The target is the intracellular proteinase inhibitor from Bacillaceae.

Target sequence: MKKSYTWIGIALLLILSACGQGSNSPTTGSGGEEEVSDWSYDVKIDQVENEMDVTMTVTNHQDNESNLDFSSGQKYEIILRDESGEEVYRYSEGKMFTMALVIETVSPGESLSFTEKVSLEGLEVGEYELEAELLIIAIDGEELEDRDMFKEVLKVEIE

Starting minibinder: NLPPPDEFENLDDFYKYFSENAYRIDIYMEYDEDDDTYDVLVIVYPKDEPEPIIQTYRYVPPR

This is the structural model for those sequences.
């Protein structure tokens, strides 16, 4: 029997159901016409004991299919930094990635999602900064103008 | 014929995969000092195919 794989393909992960509440600042920078972004990026963290599940989700809000280009087999990067700014975890460390272009197609209204389990073993209690980025370099063959479009930086408390 | 994986968790898995699927493997590595990584070129001679396969990887060494 061929081995099972732990591969996260396209998953329909709706909406940030943040457990925190009152946080939703209805920041409304838009005036007349509502500005509708073609894409959204969301990072969800679930911390249980000495593990942190980091889920990175990009959603196609267009009414058409689009291609997301990754320059290599590395689809994402996760970096954790301590209070001094020292990098204490990096997802890519120790890994090999193909250097071939990878293209992922996302249907209208659908999402592409990845989940990584981050071990917190051996880390001191304190406040950390988590950076989670999807390494997308182009959409439909056009290079991104904003390289941070799919990058989120979050504060994380490790107890 | 299976395409090689997009990533390997570590070097041991990398060597194991190719050793199980090829009768010969040529591996060339070059250090990239800008990124502190290695550019890896692999020429794979599959057990059940006549054509060699060329694969390139970036290895991110442990700190």
């Amino acid at each position: 029997m061929k081995k099972s794989y732990t591969w996260i393909g396209i998953a329909l992960l709706l909406i940030l159901s943040a457990c925190g509440q009152g946080s939703n600042s209805p920041t409304t920078g838009s005036g007349g016409e509502e500005e509708v972004s073609d894409w959204s990026y969301d990072v969800k963290i679930d911390q249980v004991e000495n593990e942190m599940d980091v889920t990175m989700t990009v959603t196609n809000h267009q009414d058409n299919e689009s291609n997301l280009d990754f320059s290599s087999g590395q689809k994402y990067e996760i970096i954790l930094r301590d209070e001094s700014g020292e990098e204490v975890y990096r997802y890519s460390e120790g890994k090999m990635f193909t250097m071939a272009l990878v293209i992922e197609t996302v249907s209208p209204g659908e999402s592409l999602s990845f989940t990584e389990k981050v071990s917190l073993e051996g880390l001191e209690v304190g406040e950390y900064e988590l950076e989670a980025e999807l390494l997308i370099i182009a959409i439909d063959g056009e290079e991104l103008e904003d390289r941070d479009m799919f990058k989120e930086v979050l504060k994380v408390e490790i107890e | 014929n299976l395409p090689p994986p997009d990533e390997f968790e570590n070097l041991d898995d990398f060597y194991k995969y190719f050793s199980e699927n090829a009768y010969r493997i040529d591996i060339y590595m070059e250090y990239d000092e800008d990124d502190d990584t290695y550019d890896v070129l692999v020429i794979v001679y599959p057990k059940d195919e006549p054509e060699p396969i060329i694969q390139t990887y970036r290895y991110v060494p442990p700190r």

Every structure and outcome here reflects how a computer model saw the interface, and none was measured in a lab.

## R58A

In the binder's third strand, R58 formed a backbone hydrogen bond with the target's F97 and lay against its M99. The R58A mutant came out far behind the starting design in the prediction. The model could not place it reliably. Alanine can still make backbone bonds, so the loss probably involved the long side chain, whose carbon stem can cover a methionine.

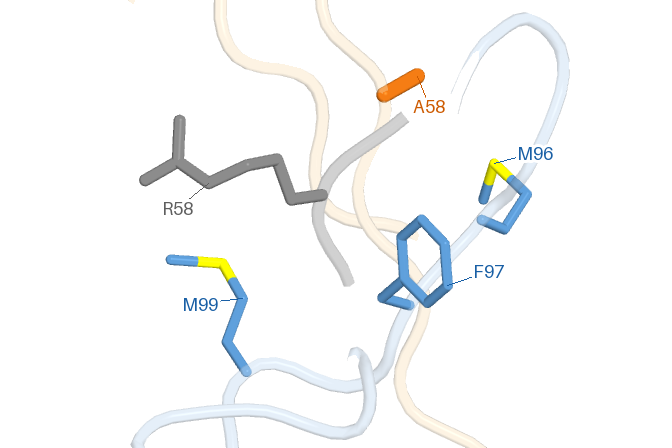
R58A laid onto the earlier pose, with the old side chain gray, the new one orange and target residues M96, F97 and M99 blue. The close-ups each come from a single predicted structure, whose polar contacts are dashed; a bond that most other predictions lack is treated as absent in the text.

## R63N

The binder's last residue, R63, touched the target's E87 and E93 and hydrogen-bonded to both. Swapping it for asparagine left predicted affinity about the same, and the starting design remained the baseline. In a shifted pose, N63 kept its contact and backbone bond with E93 but lost E87, which suggests that the E87 link contributed little.

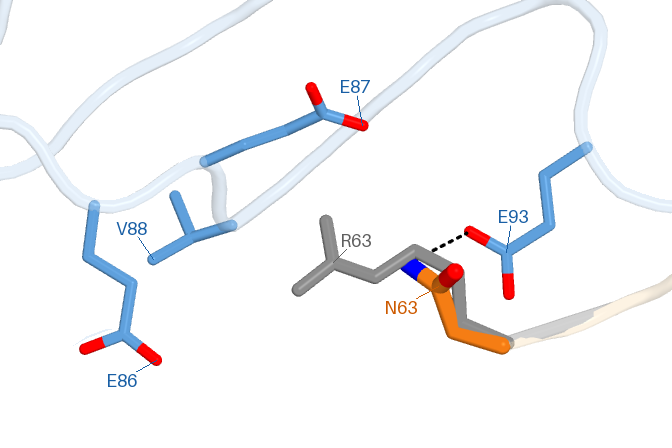
R63N with target residues E86, E87, V88 and E93.

## Q55R/Y57K

Both swaps fell in the binder's third strand, where Q55 grazed the target's T98 and Y57 rested across M96, F97 and T98. The mutant scored far below the baseline. No trustworthy binding pose emerged. Trading a broad ring for a flexible, charged lysine may have spoiled a largely nonpolar contact, but the effects of the two swaps could not be separated.

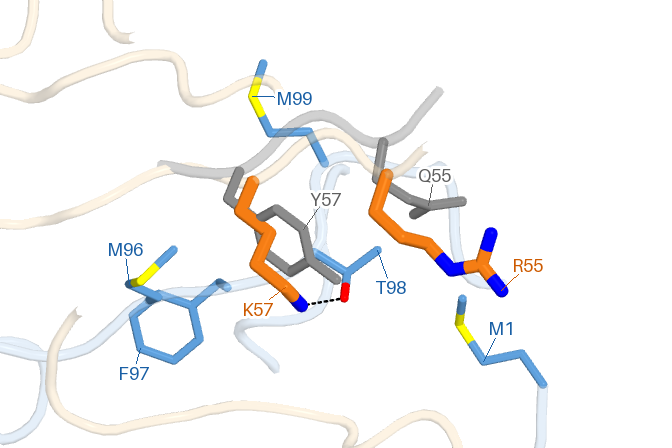
Q55R/Y57K with target residues M1, M96, F97, T98 and M99.

## F14L

From the binder's first helix, F14 reached the target's M96. With leucine there, the prediction was essentially unchanged, and the swap was not kept. L14 still met M96, although the binder moved and its F8 lost side-chain contact with that methionine. A smaller hydrophobic residue could apparently do this job.

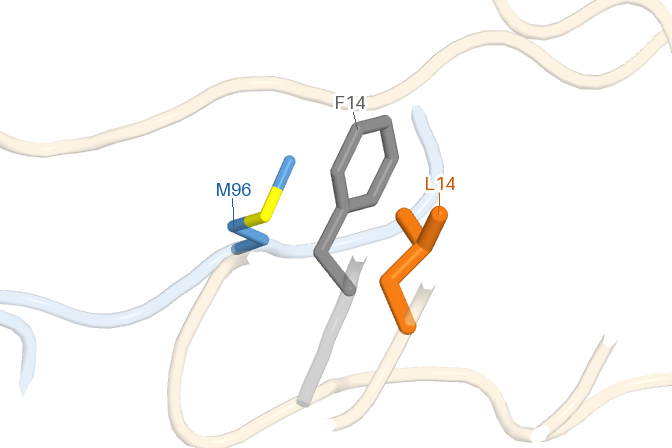
F14L beside the target's M96.

## D6L

In a loop near the binder's N-terminus, D6 formed a salt bridge with the target's K75, touched G73 and T98, and made a backbone hydrogen bond to T98. D6L was expected to enhance affinity and became the new baseline.

The pose adjusted, and L6 kept the backbone bond and packing at T98 while giving up K75 and G73. Exposed salt bridges often earn little because water competes for both charges. Leucine against the threonine's methyl group may have been the better bargain.

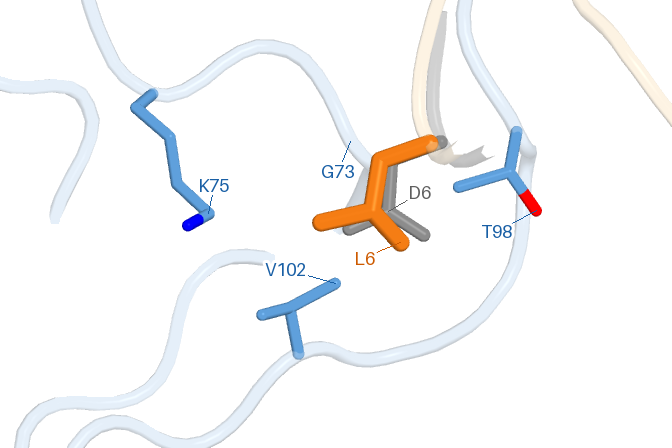
D6L with target residues G73, K75, T98 and V102.

## P4L

P4, in the same binder loop, had no consistent contact with the target. Predicted affinity increased with P4L, which joined D6L in the baseline. The binder settled differently, yet L4 also stayed clear of the target, so contacts did not explain the gain. Removing a rigid proline may have let the loop sit more comfortably.

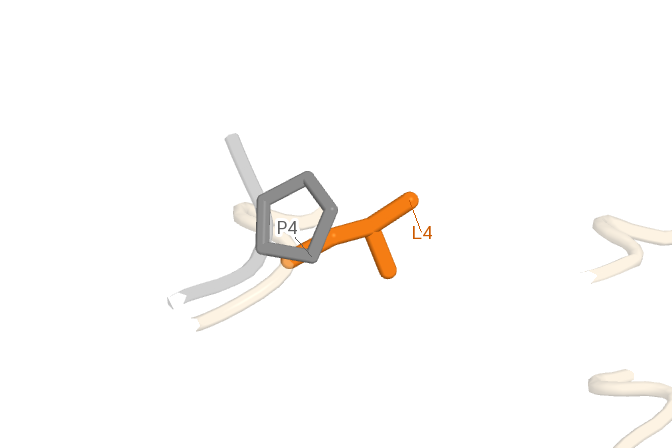
P4L, with no target residue near enough to draw.

## E9R/Y59I

The binder's loop residue E9 formed a salt bridge with the target's K95, while Y59 in the third strand covered G94 and M96. Swapping both sent predicted affinity sharply down.

R9 only brushed G94 and K95, and I59 kept M96 but lost G94. In the altered pose, the binder's V60 gained contact with F97, but its V40 left M96, and its R63 lost the E87 bond and approached the target's like-charged R90. Putting a positive charge near K95 and removing a flat ring from over a glycine were both plausible costs.

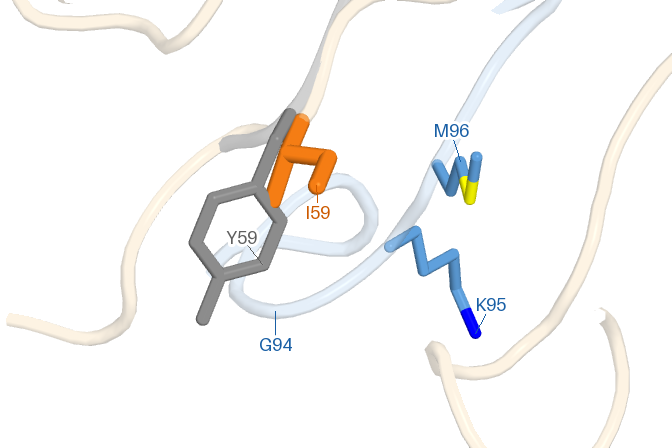
The Y59I swap with target residues G94, K95 and M96.

## Y57V

This mutant changed only the binder's Y57, the tyrosine spanning the target's M96, F97 and T98. It came out far behind the baseline in the prediction. V57 still reached M96 and F97 but fell short of T98. The binder rearranged, with P5 and Q55 picking up T98 while L6 moved its side chain from T98 to the target's G73. Valine suits a strand, but it was probably too small to replace the ring.

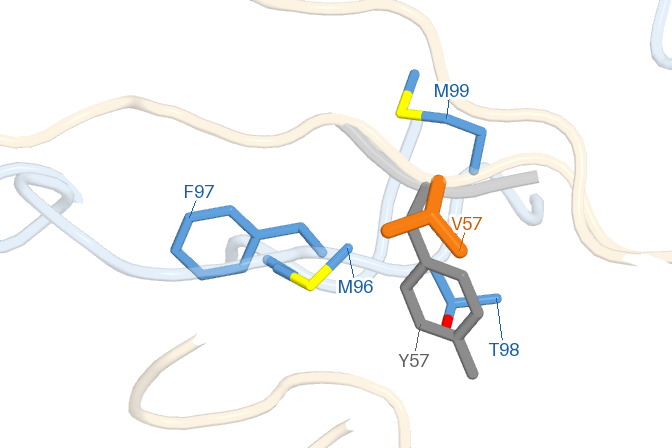
Y57V with target residues M96, F97, T98 and M99, the old binder laid onto the new pose.

## E9L/L11A

These swaps involved the binder's E9, paired with the target's K95, and L11, a helix residue leaning on M96. Together they were expected to reduce affinity greatly.

L9 made only glancing contact with G94 and K95, and A11 no longer held the target. As the pose changed, the binder's R63 again lost its E87 bond and neared R90. Both mutants that removed E9 did badly, hinting that its salt bridge mattered, though each carried a second swap that also cost a contact.

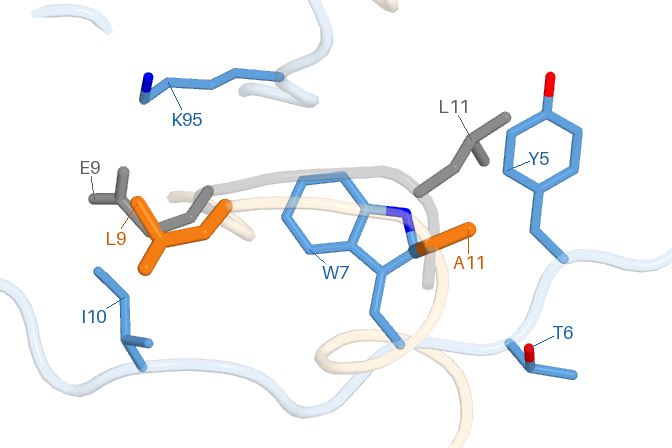
E9L/L11A with target residues Y5, T6, W7, I10 and K95, the old binder laid onto the new pose.

## L6D

The binder's L6 sat against the target's T98 and shared a backbone bond with it. Restoring aspartate, now with P4L in place, gave a mutant that scored below the baseline. D6 regained the K75 salt bridge in a shifted pose and kept both T98 interactions. Leucine had thus led in two backgrounds, supporting the idea that nonpolar packing was worth more here than a charge pair.

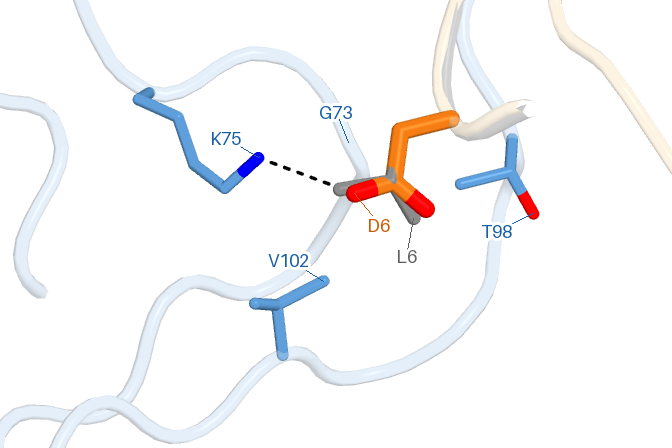
L6D with target residues G73, K75, T98 and V102, the old binder laid onto the new pose.

## F14I

Isoleucine was next to replace the binder's F14, the helix residue touching the target's M96. Predicted affinity decreased steeply. I14 still reached M96, and the binder's Q55 even gained a hydrogen bond to T98, so the contacts offered no explanation. Since leucine had been tolerated in an earlier background, shape was a likelier cause than size: isoleucine branches next to the backbone and fits helices less easily.

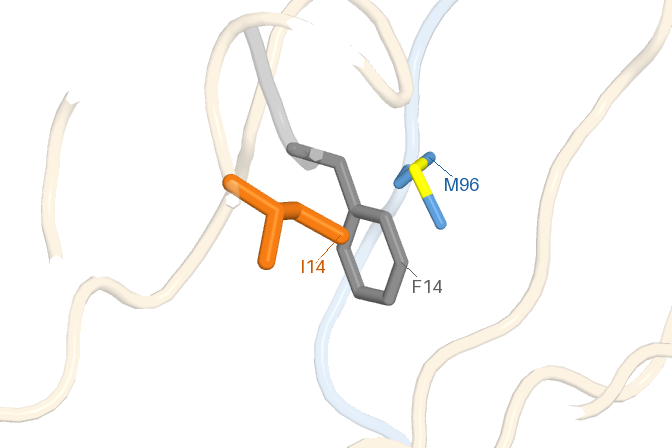
F14I beside the target's M96.

## F8W

The binder's loop residue F8 held the target's M96 through both its ring and a backbone hydrogen bond. F8W scored far below the baseline. Both interactions survived, though the binder was repositioned. The larger ring may have crowded the other side chains around M96, but the contacts alone did not show why it fared so poorly.

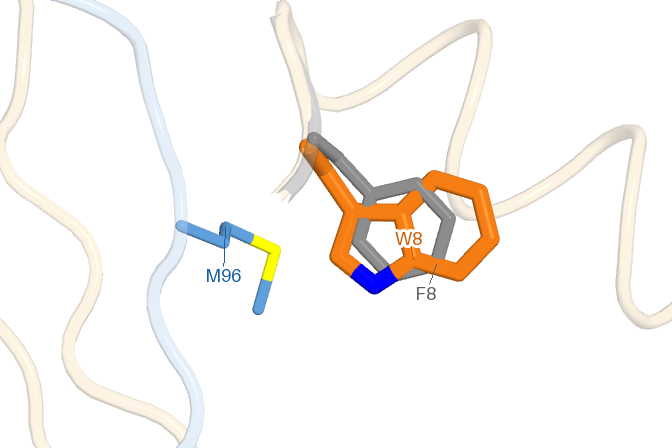
F8W beside the target's M96, the old binder laid onto the new pose.

## Y57F

This swap removed just the hydroxyl from the binder's Y57, which lay over the target's M96, F97 and T98. The mutant came out behind in the prediction, though by less than Y57V had. F57 kept all three contacts in a changed pose, and the binder's R63 gained a salt bridge with E93. The ring seemed to supply much of the fit, with the hydroxyl adding something that no specific contact revealed.

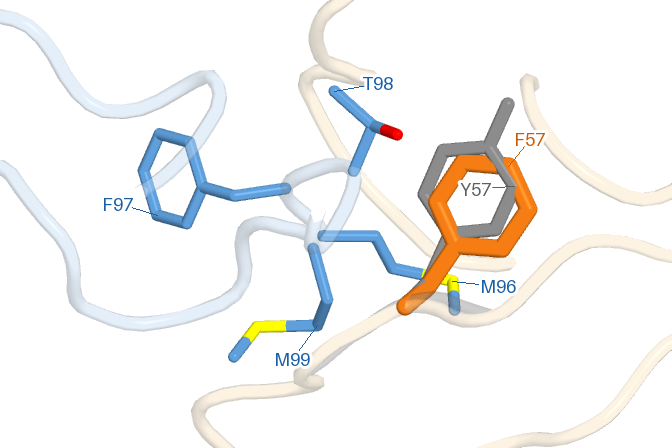
Y57F with target residues M96, F97, T98 and M99, the old binder laid onto the new pose.

## Y57E

Glutamate then took the place of the same binder tyrosine over the target's M96, F97 and T98. A large drop in predicted affinity followed. The model found no convincing way to seat this mutant, probably because the swap both removed the ring and pressed a charge against a mostly nonpolar surface.

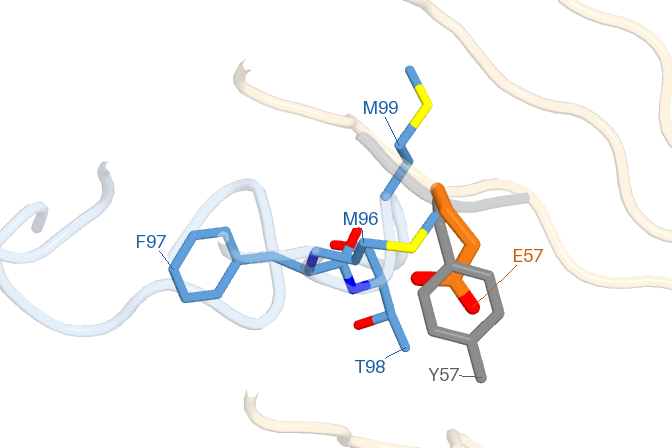
Y57E laid onto the earlier pose, with target residues M96, F97, T98 and M99.

## I25Y/D36G

Neither I25, in the binder's first strand, nor D36, in its second, made lasting contact with the target. The double mutant scored above the baseline and replaced it. Y25 and G36 also stayed off the target, while the binder's R63 gained a salt bridge with E93. That bridge had also appeared with Y57F, so it was no guarantee of a gain. An effect on the binder's own fold was possible, and neither swap could be credited alone.

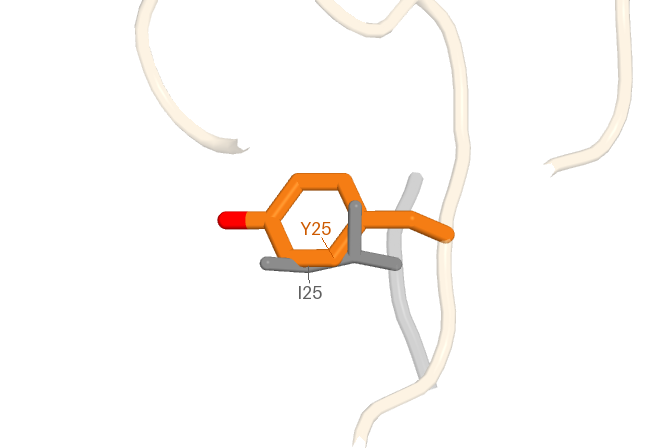
The I25Y swap, with the old binder laid onto the new pose and no target residue near enough to draw.

## Y57R

In the updated baseline, the binder's Y57 contacted the target's F97 and T98. Arginine at this position was expected to reduce affinity substantially. R57 touched both residues and M96 too, but the binder's F8 lost its packing with M96, as did its T56 with M99. Arginine had the reach, yet its charge and flexibility probably made it a poor substitute for a ring.

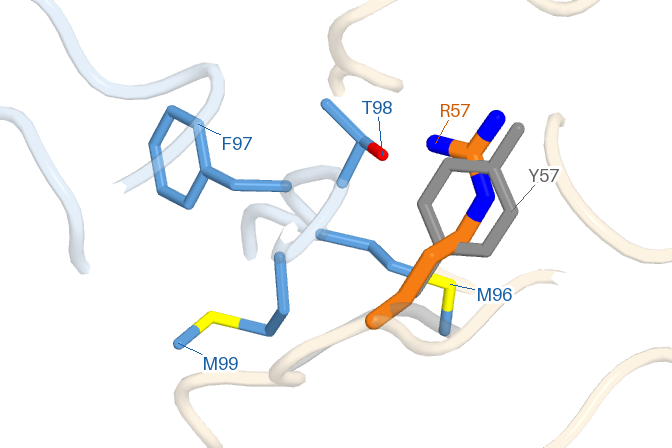
Y57R with target residues M96, F97, T98 and M99.

## Y17F

Y17, in the binder's first helix, did not regularly meet the target. Y17F came out level with the baseline in the prediction and was not carried forward. F17 made no stable contact either, so this hydroxyl appeared to matter little.

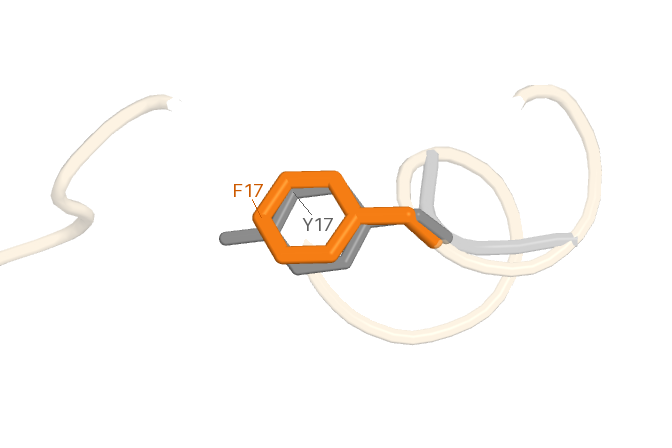
Y17F, with no target residue near enough to draw.

## V40I

From the binder's second strand, V40 touched the target's M96. Predicted affinity decreased with V40I, and the baseline stood. I40 kept the contact, so no lost interaction accounted for the result. There may simply have been no room for an extra carbon.

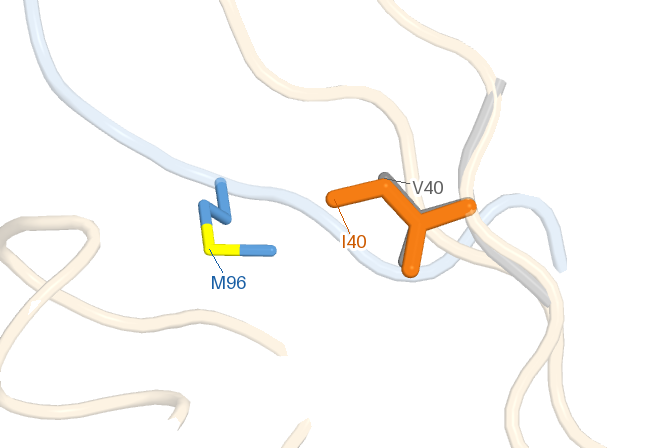
V40I beside the target's M96, the old binder laid onto the new pose.

## What this target wants

The best design carried P4L/D6L/I25Y/D36G and came out far ahead of the start in the prediction, with a confidently modelled interface.

Final sequence: NLPLPLEFENLDDFYKYFSENAYRYDIYMEYDEDDGTYDVLVIVYPKDEPEPIIQTYRYVPPR

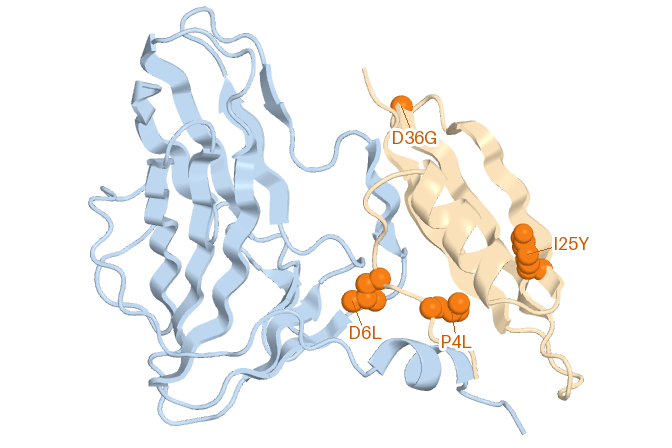
The final complex, with the target pale blue, the binder pale orange and the side chains that differ from the start as orange spheres.

The predictions favor a binder that grips the target's G94 to M99 stretch through backbone hydrogen bonds, made by T56, R58 and V60 in the third strand and by L6 and F8 in the loop. Along that strand, they favor tyrosine at 57 against F97 and T98, and arginine over alanine at 58 beside M99. Smaller or charged residues at 57 did very poorly, and even phenylalanine fell short.

Around the target's M96, they favor a close hydrophobic fit from the binder's F8, L11, F14, V40 and Y59. Leucine was tolerated at 14, but isoleucine at 14 or 40 and tryptophan at 8 are best avoided. Binder position 6 did better with leucine, which ended up against T98 and V102, than with aspartate paired to K75. The binder's E9 looks worth keeping opposite K95, although it was never changed alone, as was also true of L11 and Y59. Positions 17 and 63 each tolerated a swap. Finally, three of the four retained swaps made no steady contact with the target, so positions outside the interface deserve attention too.